Mutations in an antibody Fv modeled against MecI

An aspartate in a loop between a helix and the rest of the fold lay at the center of this site on MecI, the methicillin resistance regulatory protein. Around it were a neighboring tyrosine, a helix bearing charged and polar side chains, and strands presenting both aromatic and basic residues. All structures and binding effects described here were computed, and none has been checked by experiment.

MecI sequence: MRGSRLSDCEIMIMQCVWAVDYDISSLEIQKAMLNKFQKKYERTTIATFLKKLKDKNFLMSYQKGVVVYYRALVSEKEFQKEEAQLFKNTIFGGSFSKLLSAFAESENLTKEEADQIKEWVDGNRKNC

Starting Fv: VH: QVQLVQSGAEVKKPGASVKVSCETSGYDFDDFSISWVRQAPGHGLEWMGWINPYNGNKNYAQKLQGRVTMTTDTSTSTAYMELRSLRSDDTAVYYCARRGKNYYILAYWGQGTLVTVSS VL: DIQMTQSPSSVSASVGDRVTITCRASQGNDIHFAWFQHKPGKAPKLLIYAASNLESGVPSRFSGSGSGTDFTLTISSLQPEDFATYYCQQRDGPVVTFGQGTRLEIK

The two are predicted to dock like this:
Amino acid sequence: MRGSRLSDCEIMIMQCVWAVDYDISSLEIQKAMLNKFQKKYERTTIATFLKKLKDKNFLMSYQKGVVVYYRALVSEKEFQKEEAQLFKNTIFGGSFSKLLSAFAESENLTKEEADQIKEWVDGNRKNC
Amino acid sequence: QVQLVQSGAEVKKPGASVKVSCETSGYDFDDFSISWVRQAPGHGLEWMGWINPYNGNKNYAQKLQGRVTMTTDTSTSTAYMELRSLRSDDTAVYYCARRGKNYYILAYWGQGTLVTVSS
Amino acid sequence: DIQMTQSPSSVSASVGDRVTITCRASQGNDIHFAWFQHKPGKAPKLLIYAASNLESGVPSRFSGSGSGTDFTLTISSLQPEDFATYYCQQRDGPVVTFGQGTRLEIK
Repeated sequence: MRGSRLSDCEIMIMQCVWAVDYDISSLEIQKAMLNKFQKKYERTTIATFLKKLKDKNFLMSYQKGVVVYYRALVSEKEFQKEEAQLFKNTIFGGSFSKLLSAFAESENLTKEEADQIKEWVDGNRKNC
Repeated sequence: QVQLVQSGAEVKKPGASVKVSCETSGYDFDDFSISWVRQAPGHGLEWMGWINPYNGNKNYAQKLQGRVTMTTDTSTSTAYMELRSLRSDDTAVYYCARRGKNYYILAYWGQGTLVTVSS
Repeated sequence: DIQMTQSPSSVSASVGDRVTITCRASQGNDIHFAWFQHKPGKAPKLLIYAASNLESGVPSRFSGSGSGTDFTLTISSLQPEDFATYYCQQRDGPVVTFGQGTRLEIK
């Protein structure tokens, strides 16, 4: 089980990195944080978050000229999968049924959403 | 093995639209963006844009903004490229492509779809 | 946008010859630089990625070199199946850019 977790700001930065299909500069990340999340941070603040993400092995970086570029080492899909598993295990005692019950009691599912969940469940049963 | 299989050739009139499909296999469709590249007769390769099937993010070549729409359908592992308001200079072979696992170079390519725009 | 210029535009060569093709980029990114082979009626085929790494299944007679803004594809001993058009590709930010191509023809 992963012992360290990303802060909300670290997750927002990762979403900026995952939003593109190329290595992203710190300047572009700063602009994306403002445009997507309305977070106006100074360059030094962005650099601090990027250093933390590198230390946690979520990002790698390299320098080309005076510009530092960043690449995700953990995919958005992989991160979300790990976070969902952590959430299930720590909050719901590892019980998928308790997790689903809590969501069913708190959500107003559309017919489309309900049909998608049913199809997913049927598909996973066949894989067993 | 990664495979990208495209829809067949099309003949269109100026002003019409075309939608090319790219069905993928041999990997998890959501894991990689799909790029579209075209080649007009007698010309080199021209990148058109990319789409990420997991989150829906996309980026189009500037000269095609407003005329191109890229979509995906994860349930069929298929990417689509629609080009509207066709002109004769849109006559080209259209390719879908996927990057390599550890780099952003377009490593896997579809067989190509010839779109002919003639008046 | 990055501009990519290949030289020469075409080359006429014989089987067994050594052929060198160059690509100059207005801005360089070695990590996302590649060489492709393209034959009529076929999809482009990746030869070299990250400027110098040979793609799996590509014959060792192909090699890539260069860094910064200047890159080179070399075919050490030309074979009949190597007559094709060759393209460089580079990725810089959201945009993928190709060179204009080099046609390699039998002499």

Antibody residues are marked VH or VL and numbered sequentially along each chain, while residues without a chain mark belong to MecI. In the starting model, VH Ser33, VH Trp50, VH Arg99, VH Tyr104 and VL Arg91 surrounded the central aspartate, Asp21. Each mutant was made from the running best, initially the starting Fv, and compared with it.

VH Tyr54→His, in CDR-H2, was predicted to be severely damaging. The tyrosine had rested against the helical residues Glu76, Lys77 and Gln80 and formed a hydrogen bond with Gln80. With histidine, the complex could not be modeled reliably. A smaller, more polar ring probably could not cover the same surface or reach as far as the tyrosine hydroxyl.

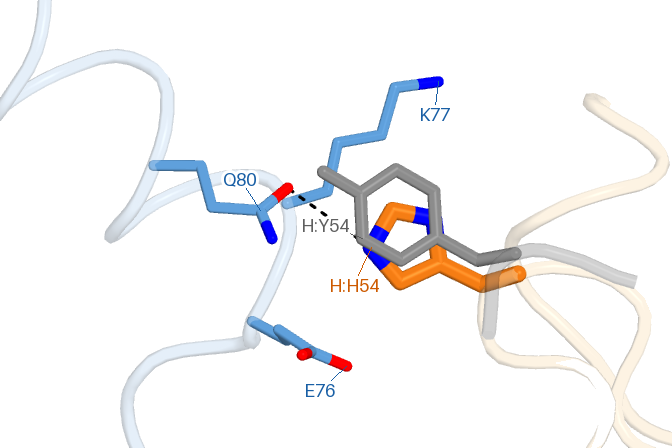
VH Tyr54→His near Glu76, Lys77 and Gln80, with the old side chain in gray, the new one in orange and the MecI residues in blue. These views use one predicted model apiece and draw its polar contacts as dashes; the text follows the consensus of the predictions, so the two can differ.

With VH Tyr54→Thr, predicted affinity decreased sharply, and again no dependable binding arrangement emerged. Threonine retains a hydroxyl but holds it close to the backbone, which suggested that a hydroxyl without the long aromatic side chain was insufficient against this helix. The starting Fv remained the running best.

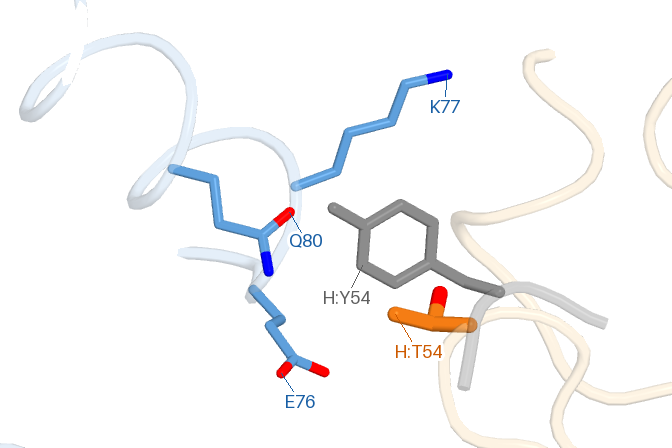
VH Tyr54→Thr beside Glu76, Lys77 and Gln80.

VH Asn52→Lys, also in CDR-H2, was predicted to be advantageous. The asparagine had only grazed Trp18, whereas the lysine formed hydrogen bonds to the backbone of Trp18 and Val20 and lay along Val20 and Asp21. Backbone carbonyls at the end of a helix are good partners for an ammonium group, and lysine's length probably brought them within reach. Nearby, VH Asp30 gained a salt bridge to Lys77 and VH Ser33 a hydrogen bond to Asp21. This mutant became the running best.

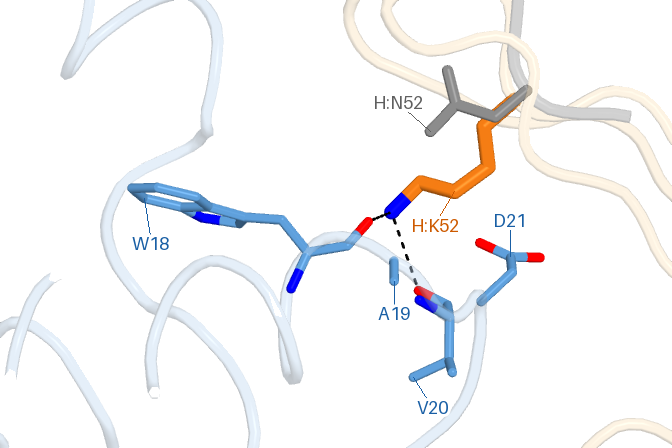
VH Asn52→Lys with Trp18, Ala19, Val20 and Asp21.

VH Ser33→Asn, in CDR-H1, left predicted affinity essentially unchanged. The serine's hydrogen bond and close contact with Asp21 gave way to a marginal contact, but VH Trp50 gained a hydrogen bond to that aspartate. VH Lys52 exchanged its bond to the Val20 backbone for a salt bridge with Glu76, and VH Asp31 replaced VH Asp30 in pairing with Lys77. These exchanges may have offset one another, and the serine was kept.

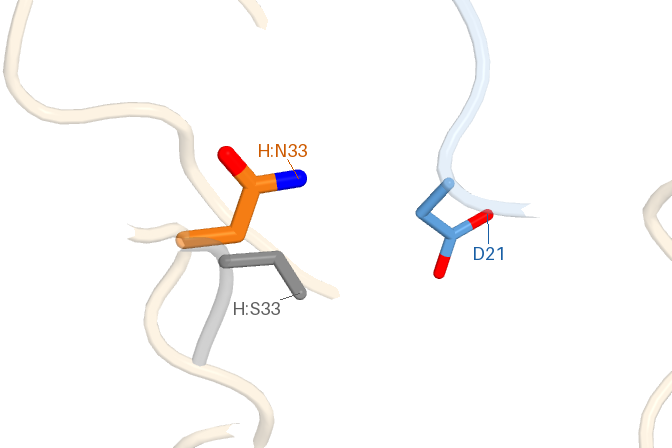
VH Ser33→Asn next to Asp21.

VL Asp30→Glu, in CDR-L1, was predicted to be tolerated, with no clear gain or loss. The aspartate had formed a salt bridge with the strand residue Lys64, while the longer glutamate made no persistent contact with MecI. That ion pair therefore seemed to contribute little, as is common for exposed charges. The mutation was not carried forward.

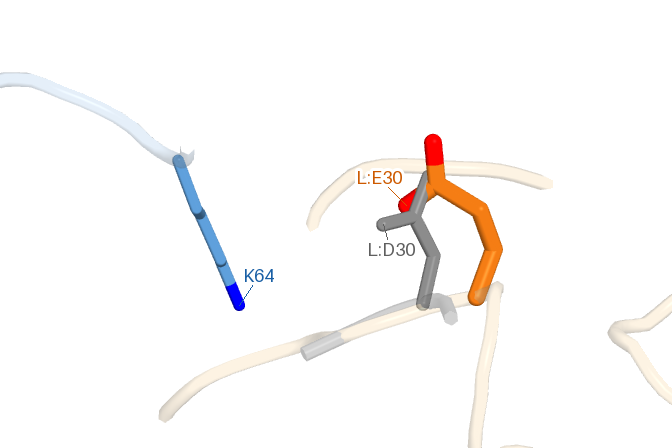
VL Asp30→Glu near Lys64.

Combining VH Asp30→Lys, VH Tyr54→Leu and VL Gly28→Tyr caused a large decrease in predicted affinity. The mutant gave no reliable complex from which to read new contacts. It placed a positive charge where an aspartate had paired with Lys77, removed the aromatic ring from that helix, and added bulk where a glycine had skimmed Lys64. The earlier substitutions made VH Tyr54 a likely contributor, but the effects were not separated.

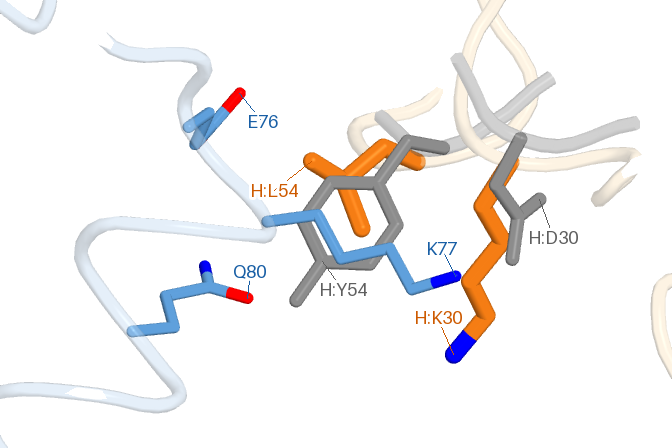
VH Tyr54→Leu and VH Asp30→Lys with Glu76, Lys77 and Gln80.

The combination of VH Lys52→Asn, VH Tyr104→Arg and VL Asn29→Phe was predicted to be damaging. Restoring the asparagine removed the lysine's backbone hydrogen bonds, and VH Asn55 lost its bond to the Trp18 backbone. In CDR-H3, VH Tyr104 had contacted Asp21, Tyr22, Asp23 and Arg71. The arginine lost Asp21 and formed a salt bridge with Asp23, but brought its charge close to the like charge of Arg71. VL Phe29 spread across Tyr62, Lys64 and Tyr69, where the asparagine had only brushed Lys64. The net loss could not be assigned to any one mutation, and the set was dropped.

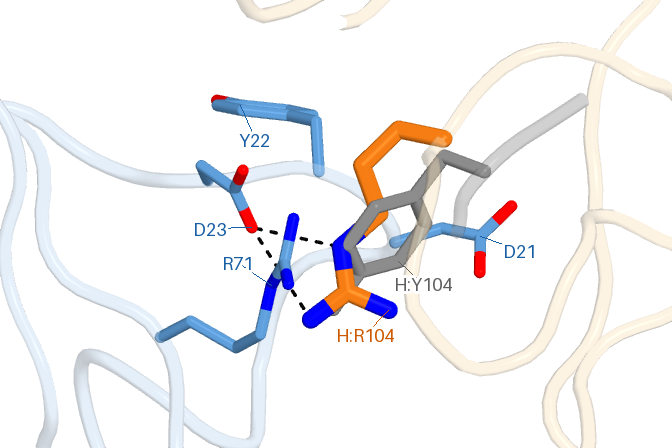
VH Tyr104→Arg among Asp21, Tyr22, Asp23 and Arg71.

Predicted affinity decreased when VH Asn57→Ile, VH Tyr104→Ile and VL Arg91→Asn were introduced together. VH Ile57 still touched Ala19 but could not reproduce the asparagine's hydrogen bond to its backbone, and VH Ile104 retained only Tyr22. In CDR-L3, VL Arg91 had formed a salt bridge and a backbone hydrogen bond with Asp21, whereas the asparagine had no lasting partner. Removing polar partners from this acidic loop and the adjoining helix plausibly explained the combined loss.

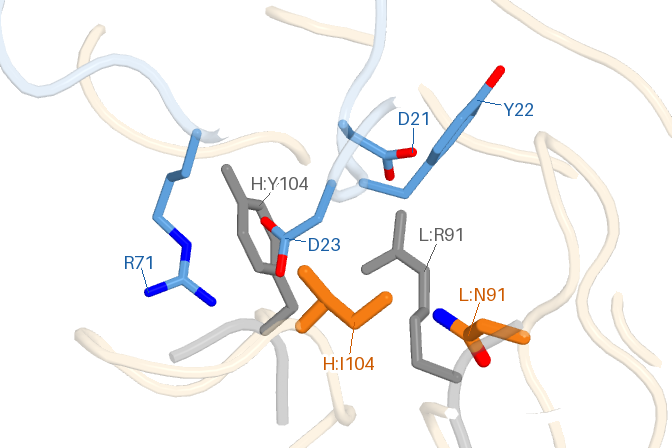
VH Tyr104→Ile and VL Arg91→Asn with Asp21, Tyr22, Asp23 and Arg71.

A mutant carrying VH Trp50→Ile, VH Arg99→His and VH Tyr104→Ile was predicted to be strongly damaging. The tryptophan had covered Val20, Asp21 and Tyr22, but its replacement scarcely reached Asp21. VH His99 touched Asp21 without the former salt bridge, and VH Ile104 again contacted only Tyr22. The Fv shifted, gaining VL contacts with Tyr22 and Tyr69 while losing the VH Asp30 salt bridge and the bond from VH Lys52 to Val20. Shrinking several large side chains at once probably left the loop poorly supported.

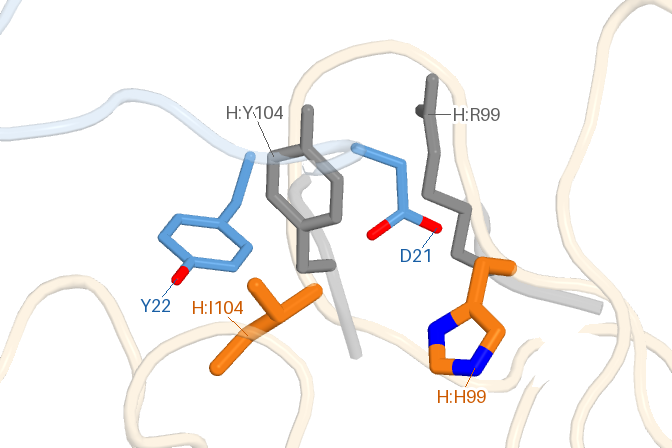
VH Tyr104→Ile and VH Arg99→His near Asp21 and Tyr22, with the old binder laid onto the new pose.

VH Tyr104→Lys on its own increased predicted affinity. The lysine kept contact with Asp23 but gave up the tyrosine's contacts with Asp21 and Tyr22, and its charge lay near Arg71. A flexible cation might suit the acidic loop, although no new salt bridge appeared and the contacts did not explain the gain. The running best now carried both VH Lys52 and VH Lys104.

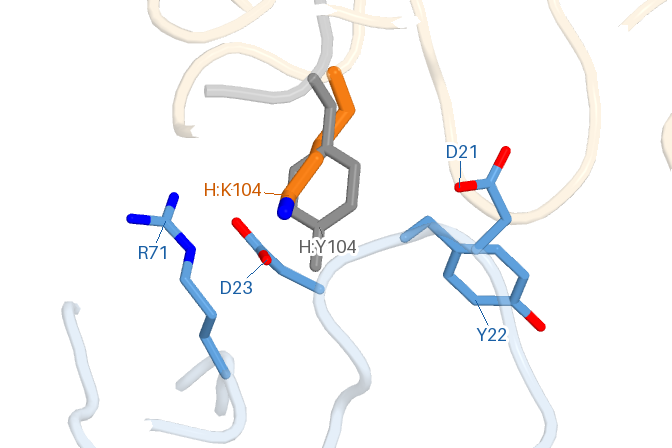
VH Tyr104→Lys among Asp21, Tyr22, Asp23 and Arg71.

Together, VH Lys58→Thr, VH Arg99→Ile and VL Asn29→Phe were predicted to be advantageous. Neither residue at VH position 58 engaged MecI consistently. VH Ile99 gave up the arginine's salt bridge and made only slight contact with Asp21, while VH Trp50 gained a hydrogen bond to that residue and VL Arg91 lost its bond to the Asp21 backbone. VL Phe29 extended the asparagine's contact with Lys64 to include Tyr62 and Tyr69. Aromatic packing on these strands was a plausible source of the gain, but no mutant isolated it. All three mutations entered the running best.

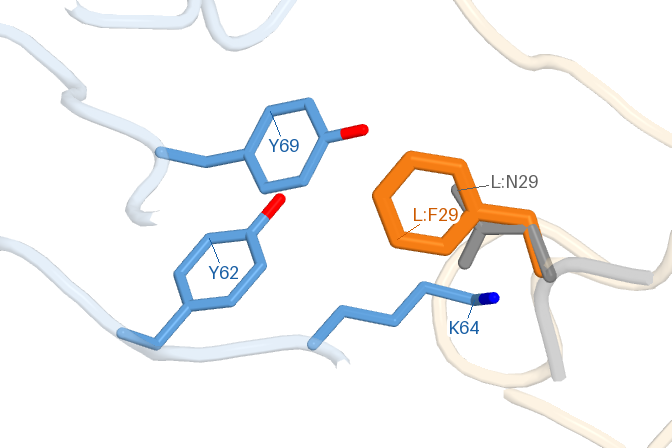
VL Asn29→Phe beside Tyr62, Lys64 and Tyr69.

For VH Tyr54→Pro, the predicted decrease in affinity was large. Proline made only a glancing contact with Glu76, losing the packing along Lys77 and Gln80 and the hydrogen bond to Gln80. Contacts from VH Trp50 and VH Lys52 to Val20 also disappeared. Like histidine, threonine and leucine, proline lacks the reach of tyrosine, and it may additionally have constrained CDR-H2. The tyrosine was retained.

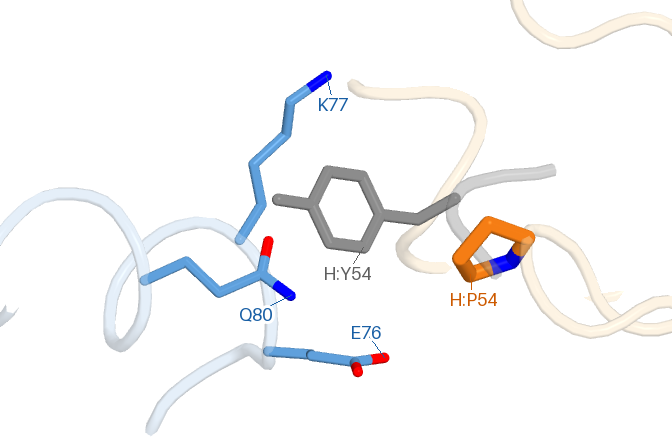
VH Tyr54→Pro with Glu76, Lys77 and Gln80.

VL Gly93→Arg, in CDR-L3, was predicted to be tolerated but brought no evident advantage. Where glycine had hardly met Tyr22, arginine lay against Tyr22 and Tyr69, formed a hydrogen bond with Tyr69 and made a salt bridge with Glu28. The cost of ordering and desolvating a long charged side chain may have canceled these additions. The running best kept its glycine.

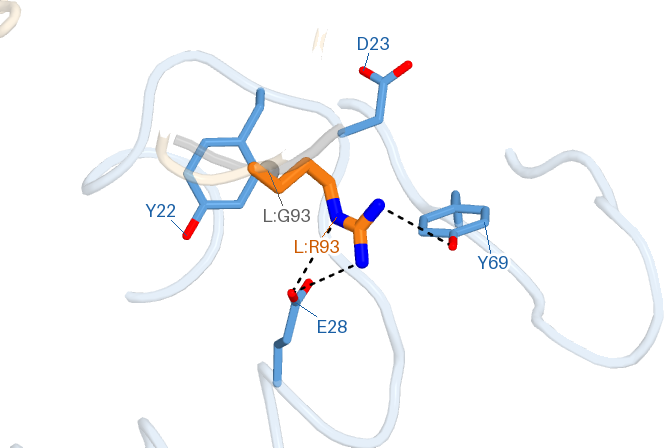
VL Gly93→Arg with Tyr22, Asp23, Glu28 and Tyr69.

Introducing VH Ser33→Asp, VH Ile99→Phe and VL Phe29→Leu lowered predicted affinity greatly, and the Fv could not be placed on MecI with confidence. The aspartate replaced a hydrogen bond donor to Asp21 with a like charge, the phenylalanine added bulk near the same residue, and the leucine removed the ring that had covered Tyr62, Lys64 and Tyr69. Repulsion, crowding and poorer packing were all possible causes.

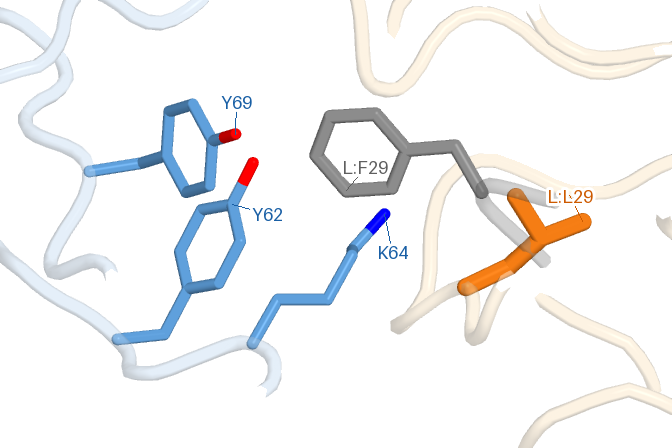
VL Phe29→Leu beside Tyr62, Lys64 and Tyr69.

VH Asp30→Thr, VH Ser33→Gly and VH Lys52→Asn were jointly predicted to be highly damaging. The threonine offered Lys77 a hydrogen bond in place of a salt bridge, although VH Asp31 formed one instead. The glycine lost contact with Asp21, and the asparagine gave up the bonds to the Trp18 and Val20 backbone. VH Asn55 and VH Asn102 also lost hydrogen bonds, to Trp18 and Arg71 respectively, suggesting that the disturbance spread beyond the mutated positions.

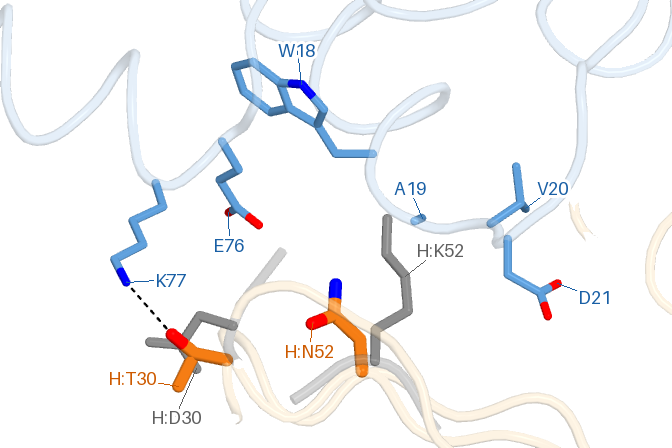
VH Lys52→Asn and VH Asp30→Thr with Trp18, Ala19, Val20, Asp21, Glu76 and Lys77.

VH Ser33→Thr decreased predicted affinity. Threonine stayed against Asp21 but no longer formed the serine's hydrogen bond. Asparagine had lost the same bond without penalty in an earlier background, so that loss alone was an incomplete explanation. The branched threonine may have fitted poorly here, or it may have lacked the compensating contacts seen with asparagine. The serine stayed.

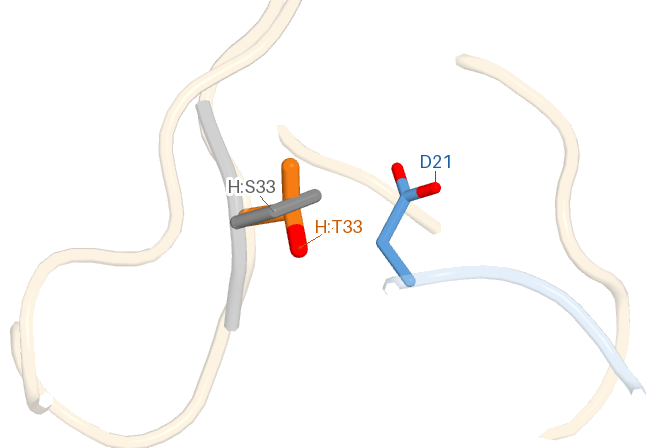
VH Ser33→Thr next to Asp21.

As a single mutation, VH Lys52→Asn was predicted to be damaging. The asparagine again only grazed Trp18, with none of the lysine's backbone hydrogen bonds or its packing along Val20 and Asp21. VH Trp50 lost contact with Tyr22, and VH Asp31 took over the Lys77 salt bridge from VH Asp30. This reversal supported a contribution from the lysine in a second background, and the running best was unchanged.

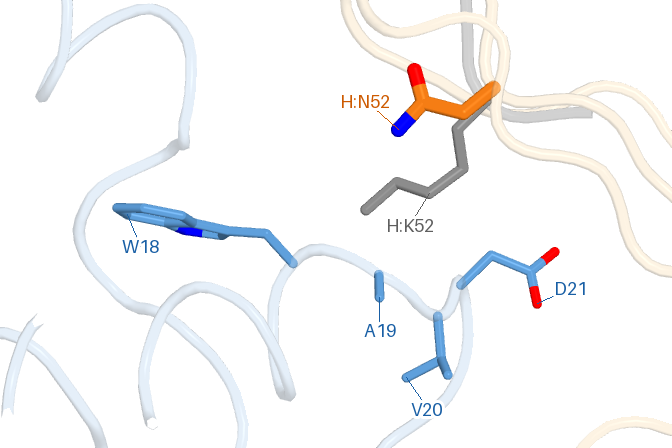
VH Lys52→Asn with Trp18, Ala19, Val20 and Asp21.

The best design overall carried VH Asn52→Lys, VH Lys58→Thr, VH Arg99→Ile, VH Tyr104→Lys and VL Asn29→Phe. Its predicted affinity was far higher than that of the starting Fv, and its interface was modeled with confidence.

Final Fv: VH: QVQLVQSGAEVKKPGASVKVSCETSGYDFDDFSISWVRQAPGHGLEWMGWIKPYNGNTNYAQKLQGRVTMTTDTSTSTAYMELRSLRSDDTAVYYCARIGKNYKILAYWGQGTLVTVSS VL: DIQMTQSPSSVSASVGDRVTITCRASQGFDIHFAWFQHKPGKAPKLLIYAASNLESGVPSRFSGSGSGTDFTLTISSLQPEDFATYYCQQRDGPVVTFGQGTRLEIK

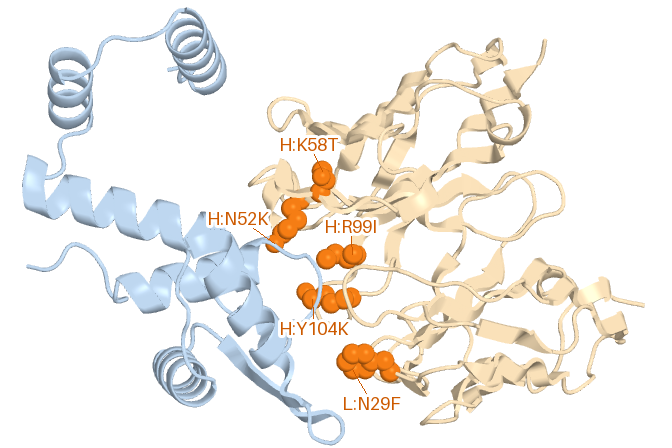
The whole final complex, with MecI in pale blue, the Fv in pale orange and side chains that differ from the start as orange spheres.

Taken together, the predictions favored tyrosine at VH position 54, to span Glu76, Lys77 and Gln80, and lysine at VH position 52, to reach the backbone of Trp18 and Val20. They also favored lysine over tyrosine at VH position 104 beside Asp23, for reasons that remained unclear. Around Asp21, the preferred design combined the small donor VH Ser33, the broad ring of VH Trp50 and the positive charge of VL Arg91, and it did without the salt bridge from VH Arg99. Acidic CDR-H1 residues faced Lys77, and VL Phe29 covered Tyr62, Lys64 and Tyr69. Support for VH Trp50, VL Arg91, VH Asp30 and VL Phe29 came only from combined mutations.

The predictions argued against smaller side chains at VH positions 52 and 54, threonine at VH position 33, and combinations that stripped partners from the Asp21 loop or put a negative charge beside it. Salt bridges at the margin, whether lost at Lys64 or gained at Glu28, made little difference to predicted affinity.